# A nanobody against a tautomerase family protein

The target is a tautomerase family protein from Gammaproteobacteria: MPLIQVNLLSKSPKFIQDLGDNLHQSLMKTWGIPVDDRFHIFHQKQEHELKINPVIFGVNRSKDVILLHITSTPRSRKMKLDFYQDLTERLEQNMNIRPQDIFISIIENTQEDWSFGNGKAQLLTN

The starting nanobody, numbered sequentially along its chain, is: QVQLQESGGGLVQAGGSLRLSCAASGSLSSNYAVGWYRQAPGKQREFVAISYGTSTEYAGSVKGRFTISRDNAKNTVYLQMNSLEPEDTAVYYCNVRRQFGDYWGQGTQVTVSA

Backbone model:
């Protein structure tokens, strides 16, 4: 179950919906997650609340950087690289978002690190 | 664990058609990403087609000639290949991606003669 937290400058509700839809499509394609497996949180910031180094490894970011923090059970290297490529291409083609403005960080955890409610770890064998 | 078995490959003349099938040992729920890849001798495996959710995508070289489809009741994925060309000669692999796994079939040979 990938949990996705997105930090970005304030955008219209339509922009946020389109961003979430493209993100979910990319995860379905590259990670094979279920259609209804959407867990998105959008943290819309003012400029003074989002201070990201504008240049790293030759990548020049704008003020419109979109930072994705993803918590997920493990994915293979190939699945992660496929996701980075698919998402940036999809957002450029569908939303005119610059690939340079998409910043992704993945934190992997394990099955016992999830409680979906009722005080239980549902990913562990019942 | 998902086990995949391709079938339907063979020898066909240029301009001909083949339909590949991929039978899965478990449910292929519409929630899974299912696809076809191919590998010609001496070349790297390349993308052909993928189906996920209600979406499909194709490699440019096969677009308009190949169609991916799925029959979830039969746990089977299909690749309809029309207007085959000698350049389509390859071993074709079925792929399924799930939340916890990336599964591949053993492949089926397609040979297109001039």

All structures and binding effects described here are computed, not measured.

## CDR2 and CDR3 against the target helices

Trial 1, Tyr52Phe with Arg97Trp, is worth a look because it greatly impairs predicted binding relative to the starting design. In CDR2, Tyr52 packs against target Gln25, Met28 and Lys29 and hydrogen-bonds to Arg90. In CDR3, Arg97 forms a salt bridge with target Asp82 and a hydrogen bond to the Thr30 backbone. The substitutions remove a hydroxyl and a charge, and the variant cannot be placed reliably.

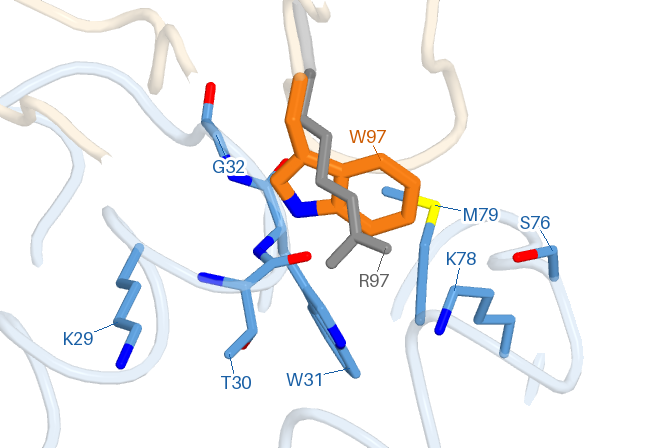
Arg97Trp overlaid on the earlier pose near target Thr30, Lys78 and Met79, with the old side chain gray, the new one orange and target residues blue. Throughout, dashed lines are the polar contacts of just the one model drawn; only those that persist from model to model count as bonds in the text.

In trial 2, Glu57Gln with Arg97Leu sharply reduces predicted binding. CDR2's Glu57 normally pairs with target Lys29 and Arg90, so both substitutions erase salt bridges, which may explain why no convincing pose emerges.

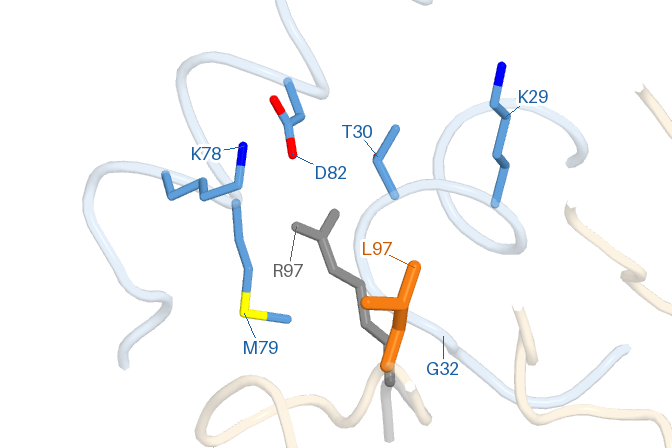
Arg97Leu overlaid on the earlier pose near target Thr30, Lys78 and Asp82.

## CDR1 and its neighboring loops

According to the model, trial 3's Ala33Met and Phe100Leu likely diminish binding. In CDR1, methionine only grazes target Met28, Lys29 and Gly32, as alanine does. In CDR3, leucine trades the ring's packing on target Thr73 for glancing contact with Pro74 and Met79, a plausible cost.

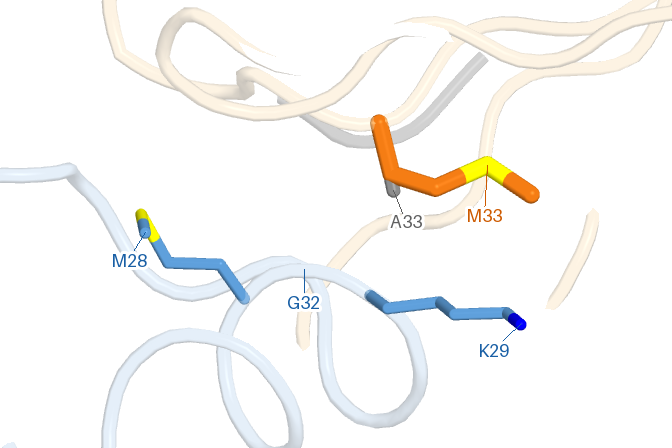
Ala33Met beside target Met28, Lys29 and Gly32.

Trial 4 brings Tyr52Lys and Gln99Trp, and predicted affinity is much worse, with no dependable pose. Lysine would put a positive charge near target Lys29 and Arg90. CDR3's Gln99 packs on target Met1 and hydrogen-bonds through its backbone to Arg75, an arrangement a bulky indole might disturb.

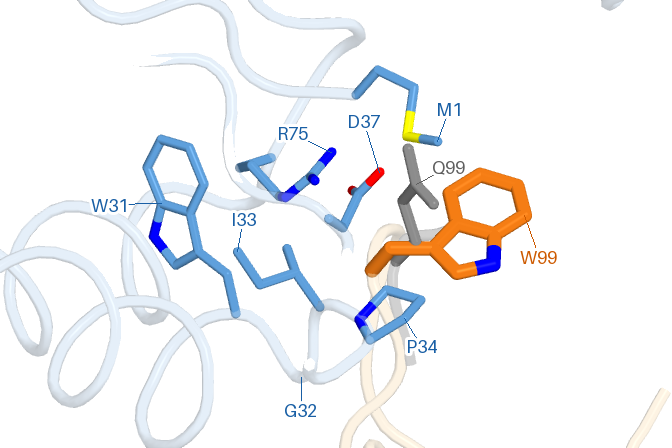
Gln99Trp overlaid on the earlier pose near target Met1, Pro34 and Arg75.

Trial 5, Ala33Glu with Arg98Pro, merits attention because it severely impairs modelled binding and leaves the pose uncertain. Both original residues touch the target only lightly, Arg98 at Trp31, Gly32 and Met79. Glutamate may be hard to accommodate, or proline may distort CDR3 beside Arg97.

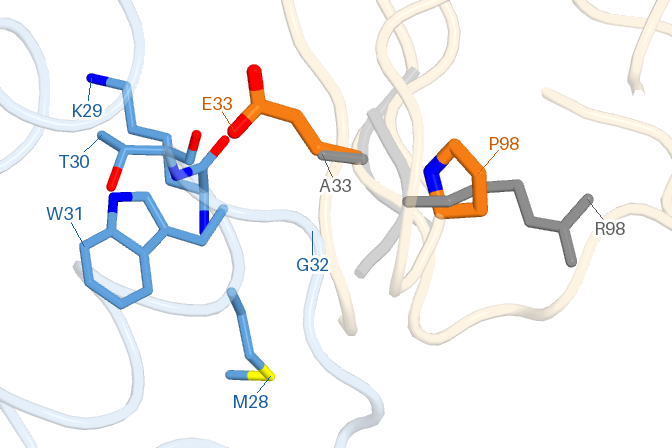
Ala33Glu and Arg98Pro overlaid on the earlier pose near target Met28, Lys29, Trp31 and Gly32.

In trial 6, Asn31Thr with Ala33Gly reduces predicted binding. CDR1's Asn31 packs on target Pro34, whereas threonine finds no steady partner, and glycine loses alanine's light touch on Lys29. Arg97 gains packing on target Thr30, apparently too little to compensate.

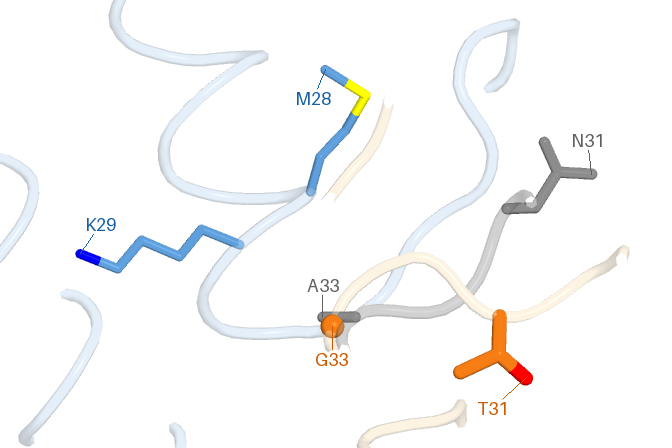
Asn31Thr and Ala33Gly near target Met28 and Lys29, with the old binder overlaid on the new pose.

## Around target Met28 and Met79

The model suggests that trial 7's Tyr52Arg and Arg97Tyr greatly diminish binding, and it settles on no pose. Position 52 would bring a positive charge toward target Lys29 and Arg90, while position 97 loses the one that complements Asp82.

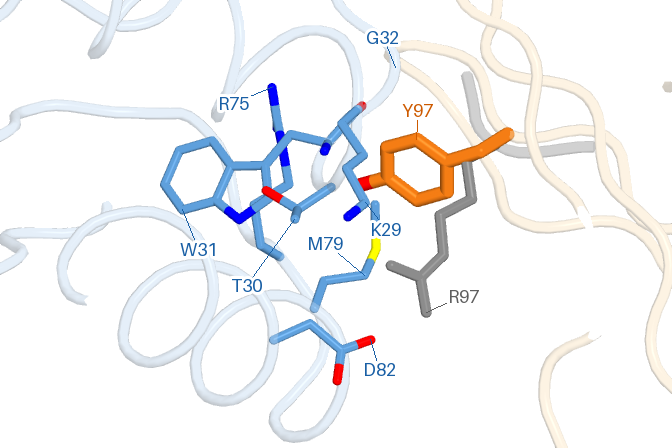
Arg97Tyr overlaid on the earlier pose near target Thr30, Met79 and Asp82.

Trial 8 brings Tyr52Val and Gly53Ala, and predicted affinity worsens. Valine keeps target Met28 but loses Gln25, Lys29 and Arg90, while position 53 shifts its faint contact from Val35 to Met28. Framework Phe47 and Trp104 pick up target Lys29 and Lys78, respectively, but seemingly cannot replace the ring.

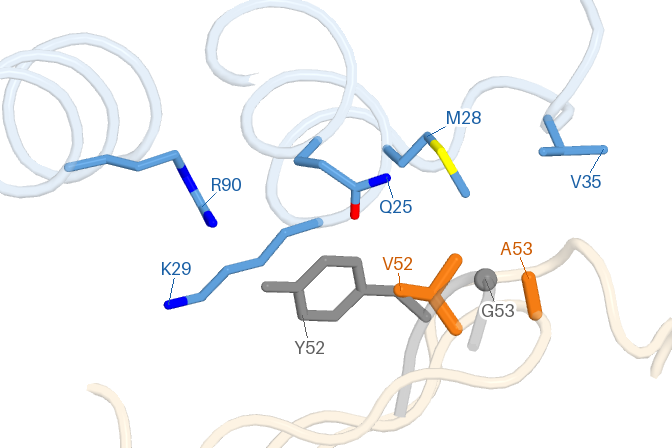
Tyr52Val and Gly53Ala among target Gln25, Met28, Lys29, Val35 and Arg90.

Trial 9, Thr54Gly with Arg98Asn, is worth a look because it improves predicted binding. Position 54 in CDR2 has no steady contact before or after, and Asn98 brushes target Trp31, Gly32 and Met79 just as arginine does. The gain may be indirect, since CDR3's Asp102 now hydrogen-bonds to target Ser76. Both substitutions carry forward into the running best.

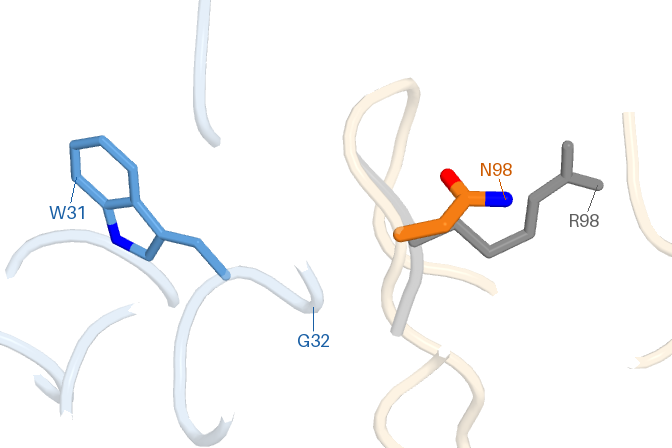
Arg98Asn beside target Trp31 and Gly32.

In trial 10, Tyr52Leu with Asp102Asn sharply reduces predicted binding against this new running best, and no reliable pose remains. Leucine lacks the ring and hydroxyl that meet target Met28, Lys29 and Arg90. Asp102 engages target Ser76 and Met79, and asparagine, though similar in shape, may be a weaker hydrogen-bond acceptor.

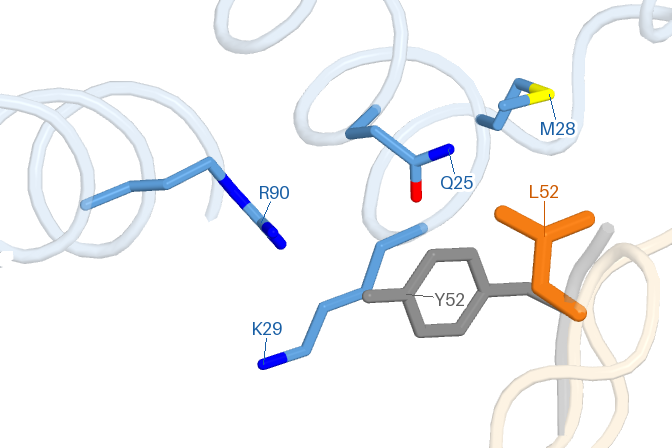
Tyr52Leu overlaid on the earlier pose near target Gln25, Met28, Lys29 and Arg90.

By the model's account, trial 11's Gly53Ser and Asn98Leu likely diminish binding. Both add only glancing contacts, serine with target Ile33 and Val35, leucine with Arg75. Tyr52 switches its hydrogen bond from target Arg90 to Gln25, and Asn31 loses one to the Val35 backbone, perhaps outweighing new packing by Phe47 and Asp102.

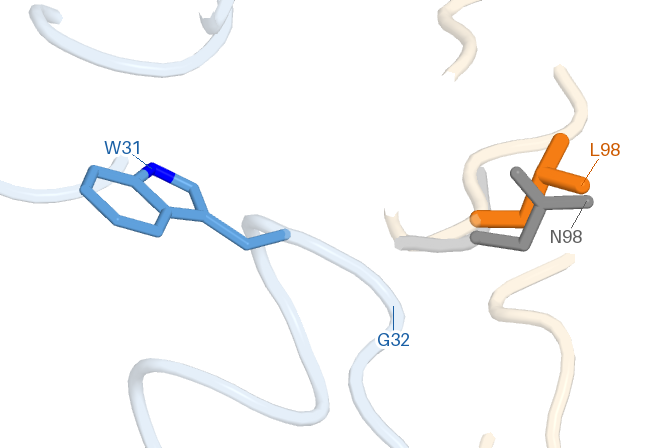
Asn98Leu beside target Trp31 and Gly32.

## CDR2 and the flanking contacts

Trial 12 brings Tyr52Arg and Gly53Leu, and predicted affinity falls steeply. Gly53 only skims target Met28, but with no trustworthy pose, leucine's fit there is unknown. Arginine again replaces a packed ring with a charge near target Lys29 and Arg90, which could suffice to explain the loss.

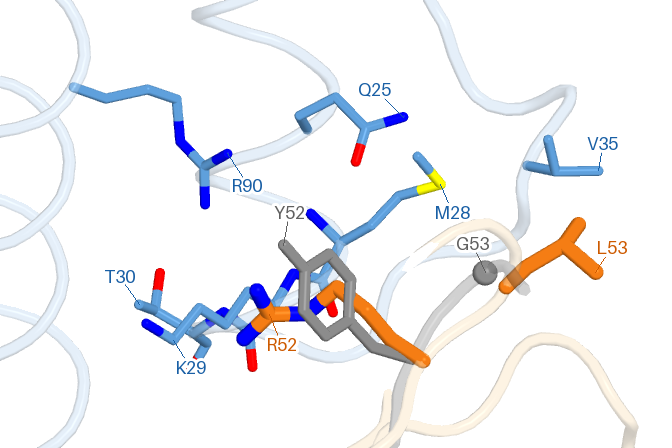
Tyr52Arg and Gly53Leu overlaid on the earlier pose near target Met28, Lys29, Val35 and Arg90.

Trial 13, Ala33Lys with Asp102Phe, deserves a look because it greatly impairs predicted binding and leaves the complex unresolved. Lysine would crowd a charge in beside target Lys29, and phenylalanine cannot keep aspartate's hydrogen bond to Ser76. Either could be responsible.

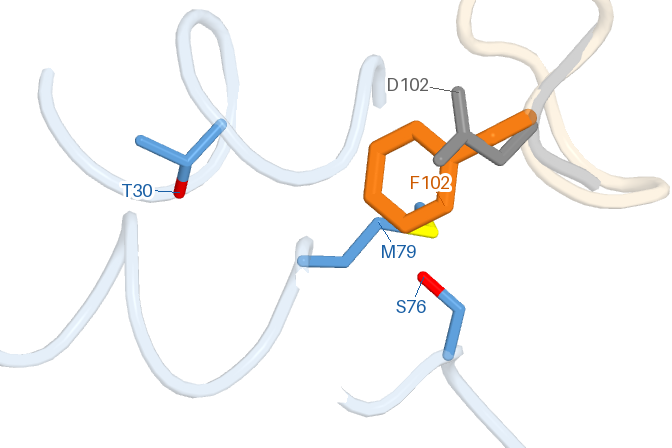
Asp102Phe overlaid on the earlier pose near target Thr30, Ser76 and Met79.

In trial 14, Tyr32Phe with Gly53Tyr boosts predicted binding. Position 32 in CDR1 gives up a faint contact with target Gly32, while Tyr53 packs against Met28 and Val35. Covering these nonpolar side chains is the likeliest benefit, although the substitutions are not tested separately. Tyr52 loses its hydrogen bond to target Arg90, so that bond appears dispensable. Both substitutions join the running best.

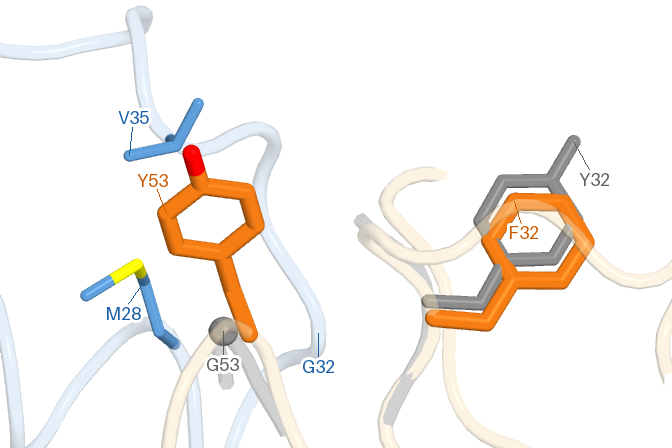
Gly53Tyr and Tyr32Phe near target Met28, Gly32 and Val35.

The model indicates that trial 15's Ile50Thr and Gly101Lys greatly diminish binding relative to that design. In CDR2, threonine still packs on target Lys29, though with less nonpolar surface, and CDR3's Lys101 merely brushes Met79, as glycine does. Asn31 loses its bond to the target Val35 backbone, while Arg45, Phe47 and Tyr52 gain contacts. These shifts do not readily explain so large a drop.

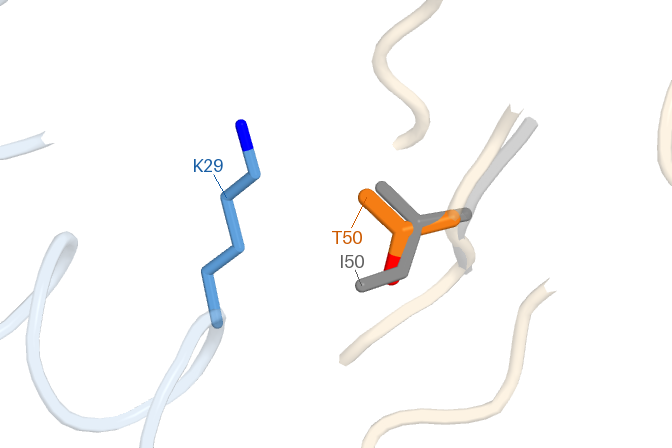
Ile50Thr against target Lys29.

Trial 16 brings Tyr52Leu and Tyr53Arg, and predicted affinity is much worse. Leucine retains target Met28 but loses Lys29, and arginine retains Val35 but loses Met28. Asn31 releases target Pro34 and Val35, and Glu57 stops packing on Lys29, although Ala33 and Phe47 now pack there. The two rings may help seat the neighboring residues.

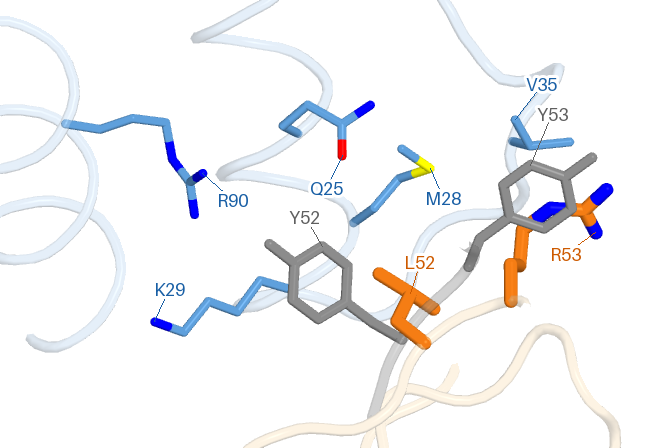
Tyr52Leu and Tyr53Arg among target Gln25, Met28, Lys29, Val35 and Arg90.

Trial 17, Arg97Tyr with Asp102Tyr, is of interest because it severely impairs predicted binding, yielding no credible pose. Both charged residues pack on target Met79, and tyrosines probably cannot reproduce their polar links to Thr30, Asp82 and Ser76.

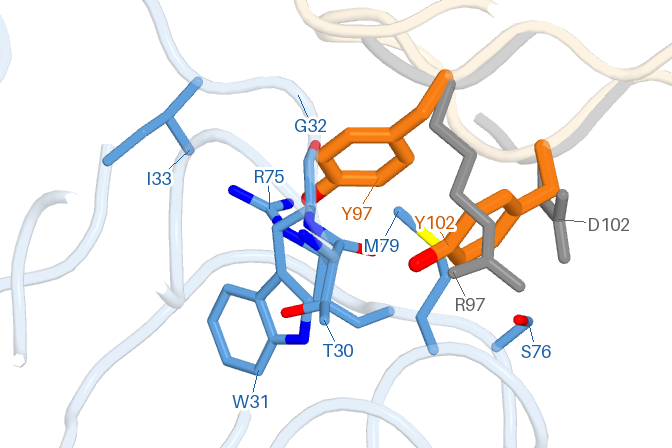
Arg97Tyr and Asp102Tyr overlaid on the earlier pose near target Thr30, Ser76 and Met79.

## The whole interface

The best design overall comes from trial 14 and carries Tyr32Phe, Gly53Tyr, Thr54Gly and Arg98Asn. It is predicted to bind far better than the start, with a confidently modelled interface.

Its sequence is: QVQLQESGGGLVQAGGSLRLSCAASGSLSSNFAVGWYRQAPGKQREFVAISYYGSTEYAGSVKGRFTISRDNAKNTVYLQMNSLEPEDTAVYYCNVRNQFGDYWGQGTQVTVSA

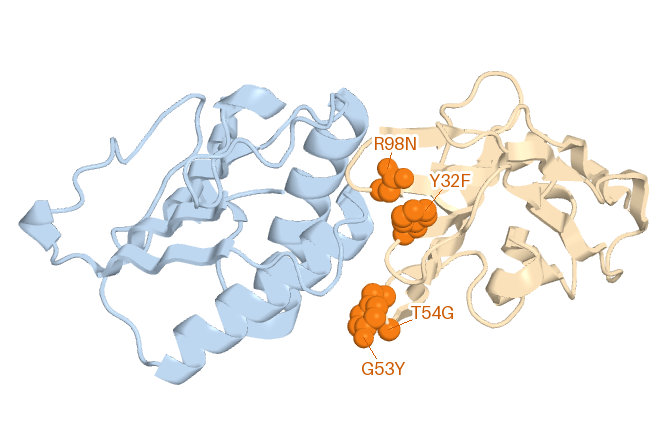
The final complex, with the target pale blue, the binder pale orange and side chains that differ from the start as orange spheres.

The predictions favor a binder that covers target Met28, Lys29 and Val35 with nonpolar surface, supplied here by Ile50, Tyr52 and Tyr53. They also favor complementary charges: Glu57 facing target Lys29 and Arg90, and Arg97 reaching Asp82 and the Thr30 backbone, despite nearby Lys78. Small polar side chains suit the target's loops, with Asn31 at Pro34 and Val35 and Asp102 at Ser76. Gln99 adds a backbone bond to target Arg75, and framework Tyr37 and Trp104 pack on Lys78.

The predictions argue against replacing Tyr52, Arg97 or Asp102, moving away from alanine at binder position 33, or adding positive charge near target Lys29 and Arg90. Because every trial pairs substitutions, these preferences are inferences, best supported at binder positions 52 and 97, where varied replacements all accompany weaker predicted binding.